# Reshaping a helical minibinder against a bacterial hydrophobin

Our target was a BslA/BslB family hydrophobin from the Bacillaceae, a family known for giving biofilms a water-repellent coat.

The target sequence: MVTKSATYSSGQIQMIRLDYFANTTFVNGTLTIQLPSEITVTSADSVGPFGQWRQITVSEISNNGHTLTFTGLNGNGDFALQLNSKVIPAKGSYEITVSADADGSGNSYLVDSEIVTLISQ

The starting binder, 80 residues long: HDFSQDERTARFLERYVRENRGSVAAAQAVLPLVLSALDYFYGQGAEEEDAGNTADAERFFSFYERVKAVAKVVLKDLSQ

Predicted starting complex, target first:
């Protein structure tokens, strides 16, 4: 379960927060986040279990800053992302895709995929 | 650590969301508080666990789980 919709102010500099609540325990799991082309993640951004933040590493970033991949995940799978100091894109709706593979198998019935809508107003 | 204020915080969030079920406006208003409480309870639990204070860590993680249940309801109401 993820944040379903979040509203931001177009053209403003804001922190974008995404929260993911796993439906199952991760055993060497993978979490993949696809960002719209208007939002770029960098190693200045943070990830972690709630309250225990670390920097995102460059190896976790791909697709010119529009894909995040976290591997080797174990435990309850709860996850928070803070995208710091982002210029909020032009008014409209932007989709963020979160894909979870809780056991790293790539098995389609174990892959959970959700879409989060960022609303710029 | 005295958990009485933590109990009041969790109970406030549980009651607020319960009494305002189905309101997008109420869910939007409370979401920052719920997220702040999640960050606090998990962070304190992890800190106490690292310090070897297992009893306090378990209490903080219990509060985290209570507020997580509230967060799931808030996210559901936001999707309405």
């Amino acid at each position: 379960m993820v944040t379903k919709s979040a509203t931001y102010s177009s053209g403003q500099i804001q922190m974008i927060r995404l929260d993911y609540f796993a439906n199952t325990t991760f055993v060497n799991g993978t979490l993949t986040i696809q960002l719209p082309s208007e939002i770029t993640v960098t190693s200045a951004d943070s990830v972690g279990p709630f309250g225990q933040w670390r920097q995102i590493t460059v190896s976790e970033i791909s697709n010119n800053g529009h894909t995040l991949t976290f591997t080797g995940l174990n435990g309850n799978g709860d996850f928070a992302l803070q995208l710091n100091s982002k210029v909020i894109p032009a008014k409209g709706s932007y989709e963020i895709t979160v894909s979870a593979d809780a056991d790293g198998s790539g098995n389609s019935y174990l892959v959970d995929s959700e879409i989060v809508t960022l609303i710029s107003q | 650590h005295d958990f009485s204020q933590d109990e009041r915080t969790a109970r406030f969030l549980e009651r607020y969301v319960r009494e305002n079920r189905g309101s997008v406006a109420a869910a939007q208003a409370v979401l920052p508080l719920v997220l702040s409480a999640l960050d606090y309870f998990y962070g304190q639990g992890a800190e106490e666990e690292d310090a070897g204070n297992t009893a306090d860590a378990e209490r903080f993680f219990s509060f985290y789980e209570r507020v997580k249940a509230v967060a799931k309801v808030v996210l559901k109401d936001l999707s309405q």

The site spanned strands and loops. The target offered two aromatic loop residues, Phe21 and Phe50, the charges of Arg17, Asp19 and Asp78, and its N-terminal segment. The binder faced these with its second and third helices.

Every structure and outcome you will meet here came from a model's prediction, and none from an experiment. Each step changed the best design so far, which we will call the template, and was judged against it.

## Step 1: Lys68→Ser

We begin on helix 3, where the binder's Lys68 lay against target Phe21 and formed a salt bridge with target Asp78. Shortening it to serine was computed to be unfavorable. The variant could not be placed reliably, but serine presumably lacked both the reach and the charge to serve those partners.

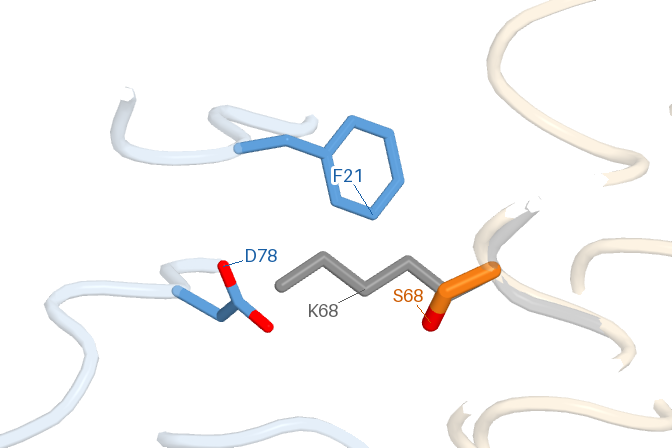
Lys68→Ser overlaid on the earlier pose, with the old side chain gray, the new one orange, and target Phe21 and Asp78 blue. Each close-up shows one of several predicted models, with close polar atoms joined by dashes; the text follows the consensus of the predictions, so the two can differ.

## Step 2: Leu38→Met

On helix 2, the binder's Leu38 rested against target Phe21 and Phe50. Methionine, though also hydrophobic, was computed to be unfavorable, and the binding geometry became uncertain. Perhaps a flexible, unbranched chain fitted those rings less snugly.

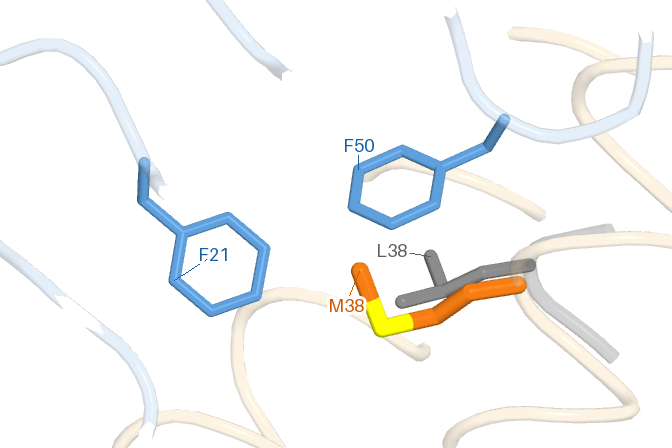
Leu38→Met beside target Phe21 and Phe50.

## Step 3: Asp39→Ser

Next door, the binder's Asp39 made a salt bridge with target Arg17. With serine there, the computed result was unfavorable. No dependable pose emerged, and the lost charge pairing was the likeliest cause.

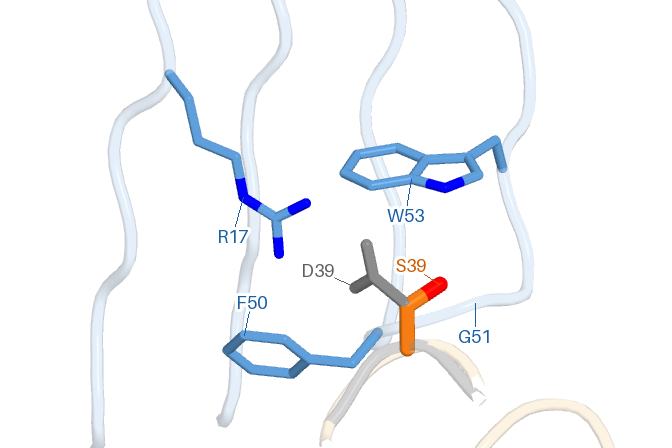
Asp39→Ser on the earlier pose, with target Arg17, Phe50 and Trp53.

## Step 4: Leu35→Ile + Asp39→Val

Here the binder's Leu35, which touched target Asp19, changed together with Asp39, the partner of target Arg17. The pair was computed to be unfavorable and left the docking unresolved. Losing the charge may have mattered, as may putting β-branched residues into a helix.

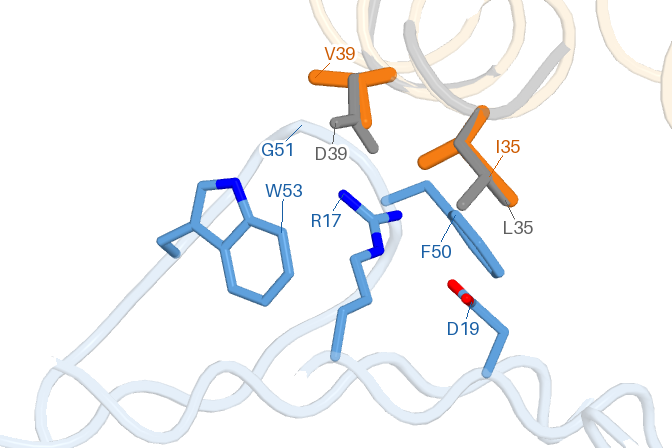
Leu35→Ile + Asp39→Val on the earlier pose, near target Arg17 and Asp19.

## Step 5: Leu75→Phe

Toward the end of helix 3, the binder's Leu75 contacted target Met1, Thr3 and Phe21. Phenylalanine was computed to be strongly favorable, and it entered the template.

The ring lay against target Val2, Thr3, Lys4, Asp19 and Phe21, so its broad face probably filled the space beside the N-terminal segment better. Elsewhere, the binder's Lys72 reached target Phe21, while its Glu65 came near the like charge of target Asp78.

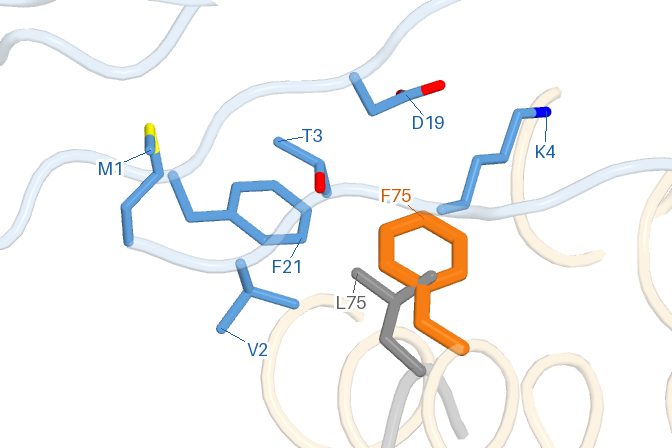
Leu75→Phe among target Met1 to Lys4, Asp19 and Phe21.

## Step 6: Leu38→Ala + Asp39→Phe

Back on helix 2, Leu38 still met target Phe21 and Phe50, and Asp39 still paired with target Arg17. Replacing both was computed to be strongly unfavorable, with no trustworthy pose. Plausibly alanine left a hollow while phenylalanine put bulk where a charge had been, but we cannot divide the blame.

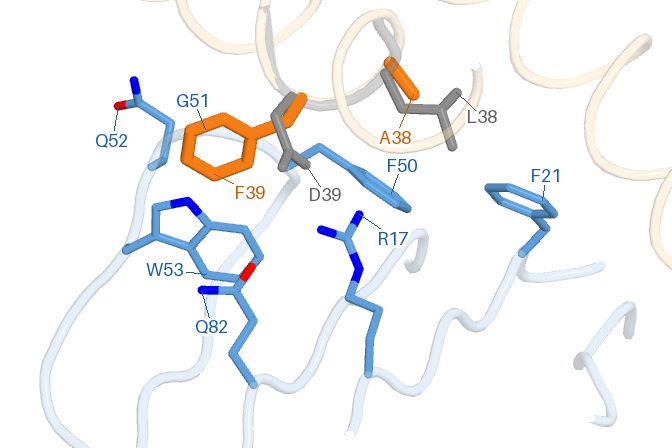
Leu38→Ala + Asp39→Phe on the earlier pose, with target Arg17, Phe21 and Phe50.

## Step 7: Lys68→Arg

Recall that the binder's Lys68 touched target Phe21 and paired with target Asp78. Arginine was computed to be about neutral, so lysine stayed. The new side chain kept both partners and hydrogen-bonded to the backbone of target Ala22. Set beside serine, this suggested that either long, positive residue could do the job.

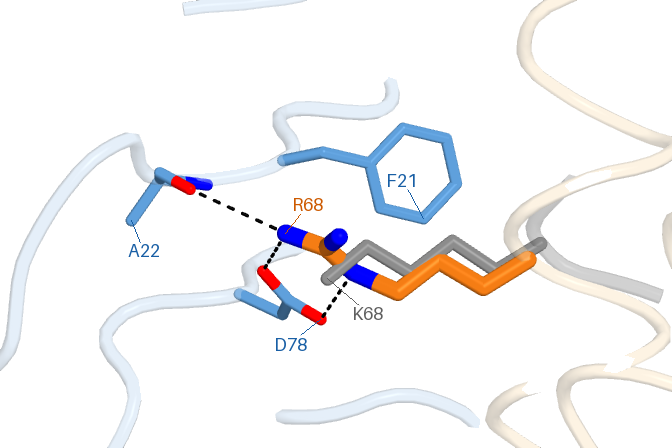
Lys68→Arg with target Phe21, Ala22 and Asp78.

## Step 8: Val34→Ile

The binder's Val34, on helix 2, had no lasting contact with the target. Isoleucine made essentially no computed difference and was not kept. It found no steady partner either, which probably explains the indifference, although the binder's Phe75 lost touch with target Val2.

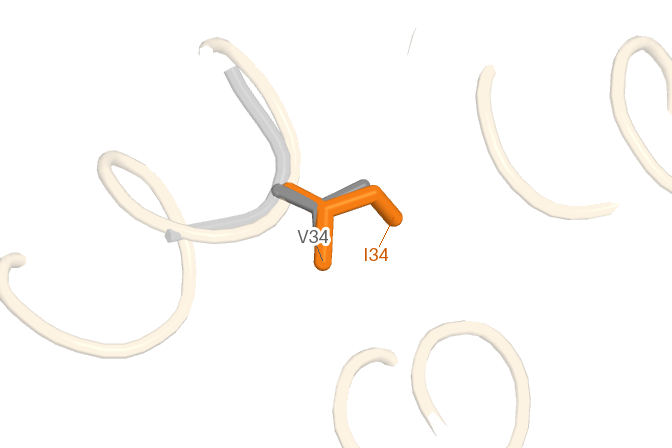
Val34→Ile, with no target residue near enough to draw.

## Step 9: Tyr64→Ile + Ser79→Ala

On helix 3, Tyr64 leaned on target Phe50 and hydrogen-bonded to target Asp78, while Ser79 only grazed target Ser5. Together the changes were computed to be strongly unfavorable, and the binder's placement became unclear. Suspicion falls on losing tyrosine's ring and hydroxyl, though neither change was tried alone.

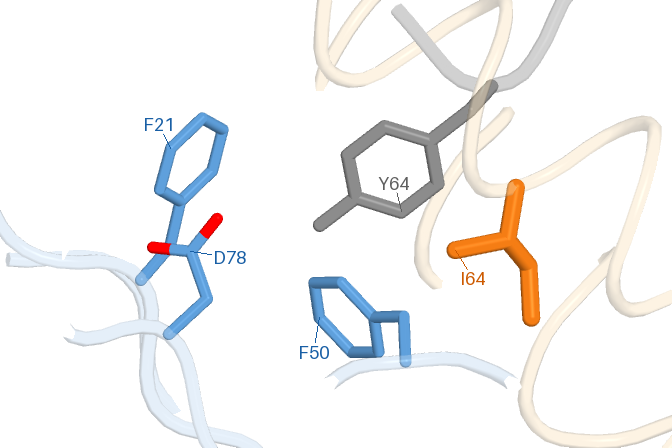
Tyr64→Ile near target Phe21, Phe50 and Asp78.

## Step 10: Leu35→Tyr + Asp39→Pro

Both binder residues addressed target Arg17, Leu35 by packing and Asp39 by charge. The computed outcome was strongly unfavorable, without a credible pose. Proline removed the charge and may have disrupted helix 2, while tyrosine's share remained unknown.

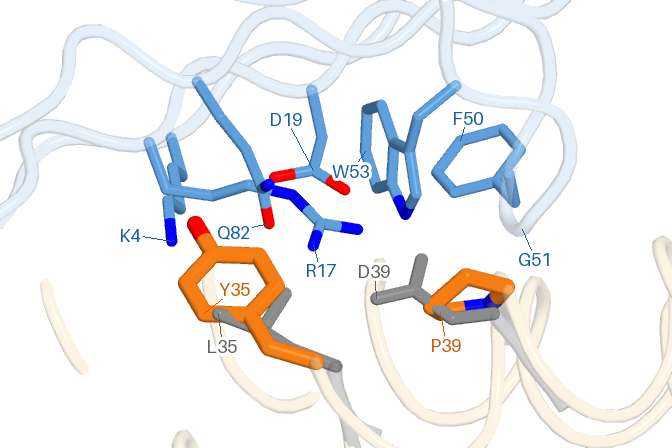
Leu35→Tyr + Asp39→Pro on the earlier pose, near target Arg17, Asp19 and Phe50.

## Step 11: Gly43→Asn + Lys72→Ile

Gly43, on helix 2, shared a backbone hydrogen bond with target Phe50, and Lys72, on helix 3, lay against target Val2 and Phe21. This combination was computed to be favorable, and both changes were carried forward.

Asn43 touched target Gly51 and hydrogen-bonded to target Gln52. Ile72 kept lysine's partners, and the binder's Asp39 gained contact with target Phe50. The benefit could have come from a better grip on that loop, a steadier helix without glycine, or more hydrophobic packing at position 72.

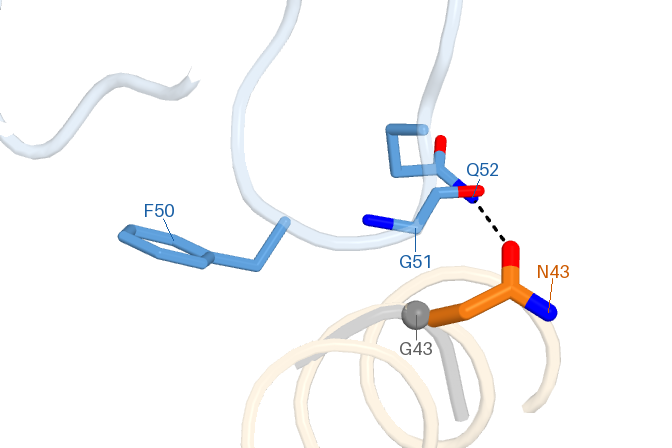
Gly43→Asn beside target Phe50, Gly51 and Gln52.

## Step 12: Leu35→Gln

Now consider the binder's Leu35 alone, resting against target Arg17. Glutamine was computed to be favorable and joined the template. It preserved that contact and added a hydrogen bond to target Asp19. A polar tip likely suited this charged stretch of strand better than plain hydrocarbon.

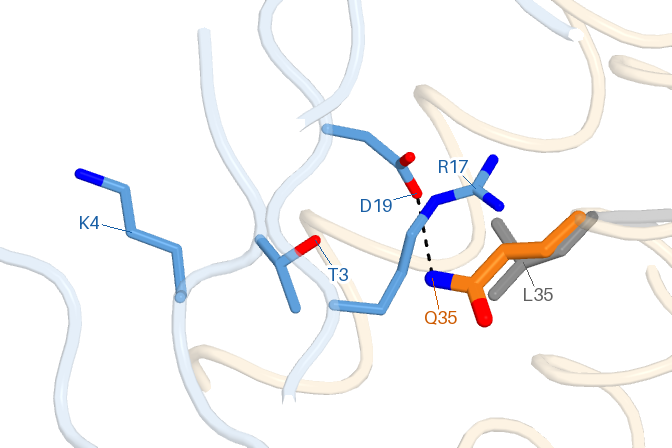
Leu35→Gln with target Thr3, Lys4, Arg17 and Asp19.

## Step 13: Leu38→Tyr + Ala46→Leu

The binder's Leu38 sat against target Phe21 and Phe50, and its Ala46 against target Gln52. Enlarging both was computed to be unfavorable.

Each kept its partners, and Tyr38 even hydrogen-bonded to target Asp19. But the binder's Asp39 lost target Gly51 and Trp53, and its Tyr42 lost target Gln52. The added bulk may have eased helix 2 away from that loop.

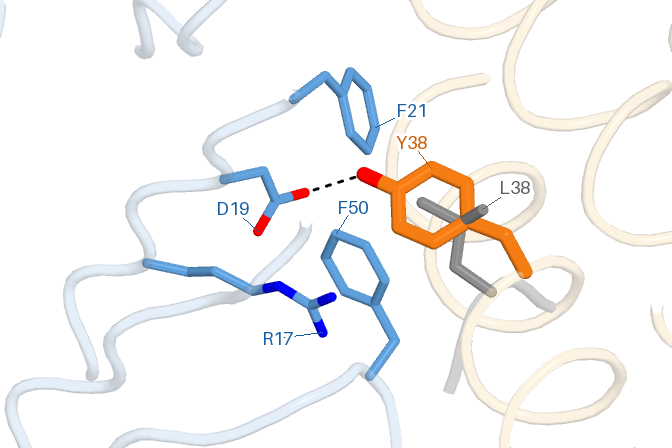
Leu38→Tyr among target Arg17, Asp19, Phe21 and Phe50.

## Step 14: Gln35→Glu + Phe75→Tyr

The binder's Gln35 touched target Arg17 and hydrogen-bonded to target Asp19, while its Phe75 covered target Met1 to Thr3, Asp19 and Phe21. The computed effect was roughly neutral, and the template stood.

Glu35 gave up the hydrogen bond but formed a salt bridge with target Lys4, and Tyr75 now hydrogen-bonded to target Asp19. Gains and losses may simply have balanced.

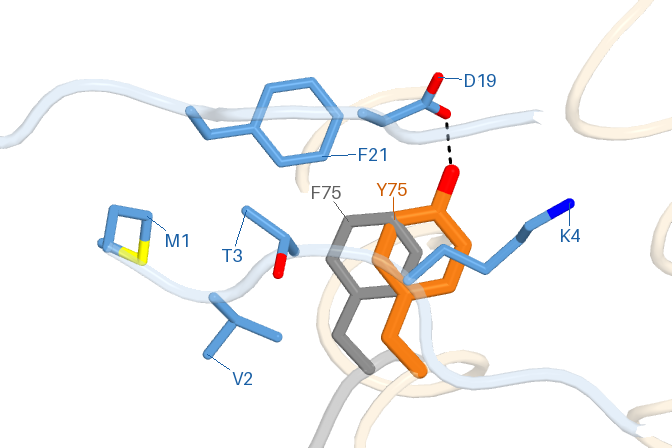
Phe75→Tyr among target Met1 to Lys4, Asp19 and Phe21.

## Step 15: Tyr64→Arg

We return to the binder's Tyr64, with its contact to target Phe50 and hydrogen bond to target Asp78. Arginine was computed to be strongly unfavorable.

It did form a salt bridge with Asp78, but the Phe50 contact vanished. The binder's Asp39 also lost target Trp53, and its Ile72 lost target Phe21. Apparently a charge pair could not replace the aromatic packing.

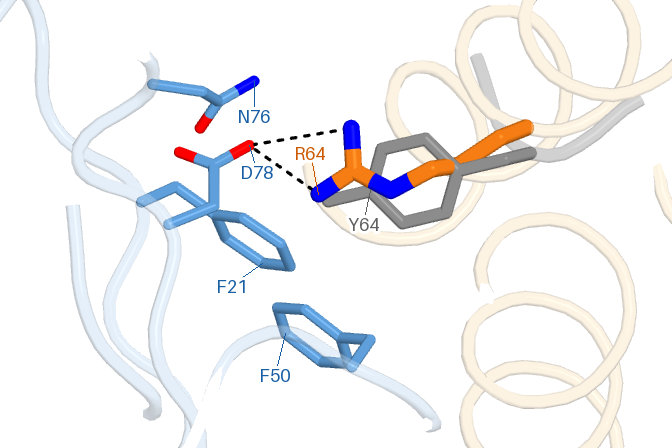
Tyr64→Arg near target Phe21, Phe50, Asn76 and Asp78.

## Step 16: Leu38→Lys + Phe75→Leu

These binder residues shared target Phe21, with Leu38 also reaching target Phe50, and Phe75 the target's N-terminus and Asp19. The double change was computed to be strongly unfavorable, and no convincing complex emerged. It undid the change from step 5 and probably pushed a charge into a hydrophobic patch, so both halves could have hurt.

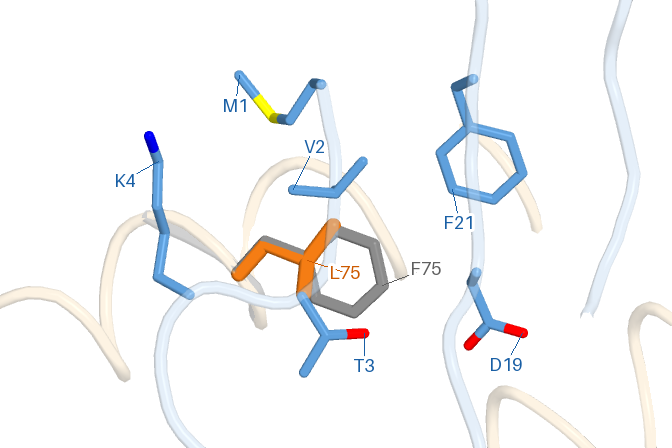
Phe75→Leu on the earlier pose, with target Met1 to Lys4, Asp19 and Phe21.

## Step 17: Arg18→Glu + Ile72→Val

The binder's Arg18, on helix 1, had no steady target partner, whereas its Ile72 touched target Met1 and Phe21. Computed to be favorable, this pair became the new template.

Glu18 also made no lasting contact, and Val72 retained only target Met1. The contacts did not explain the gain, and neither change can take the credit alone.

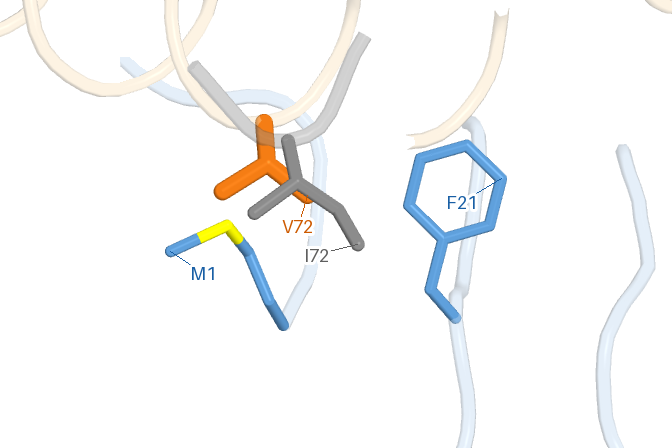
Ile72→Val beside target Met1 and Phe21.

## What this target wants from a binder

The best design came from step 17 and carried Arg18→Glu + Leu35→Gln + Gly43→Asn + Lys72→Val + Leu75→Phe. It was computed to be far more favorable than the start, with a confidently predicted interface.

Its sequence: HDFSQDERTARFLERYVEENRGSVAAAQAVLPLVQSALDYFYNQGAEEEDAGNTADAERFFSFYERVKAVAVVVFKDLSQ

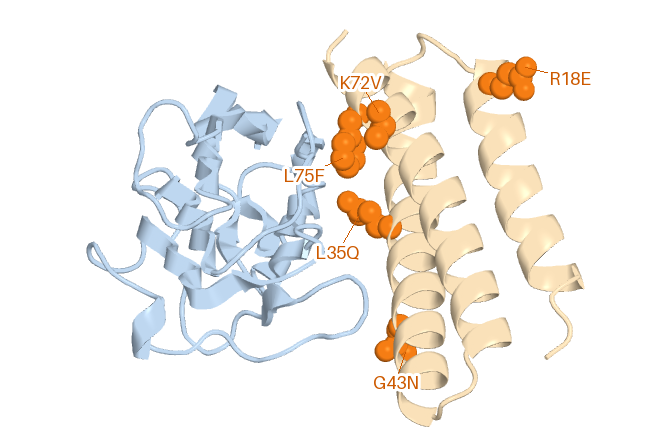
The final complex, with the target pale blue, the binder pale orange, and side chains that differ from the start as orange spheres.

So what should you take away? The predictions favored a fitted hydrophobic center around target Phe21 and Phe50. On the binder, that meant leucine at 38, tyrosine at 64 and an aromatic ring at 75. Its Tyr42 and Ala71 also lined this patch, though they were never varied.

Around that center, the predictions favored matched polar partners: binder Asp39 for target Arg17, lysine or arginine at binder position 68 for target Asp78, and binder Gln35 for target Asp19. Asparagine at 43 and a branched hydrophobic residue at 72 also belonged to the favored binder, but arrived only in paired changes.

They disfavored stripping the charge from binder position 39 or 68, removing the ring at 64, and every variant that replaced Leu38. Be wary, too, of proline within helix 2, and of any new hydrogen bond or salt bridge that comes at the expense of packing against the target's Phe50 loop.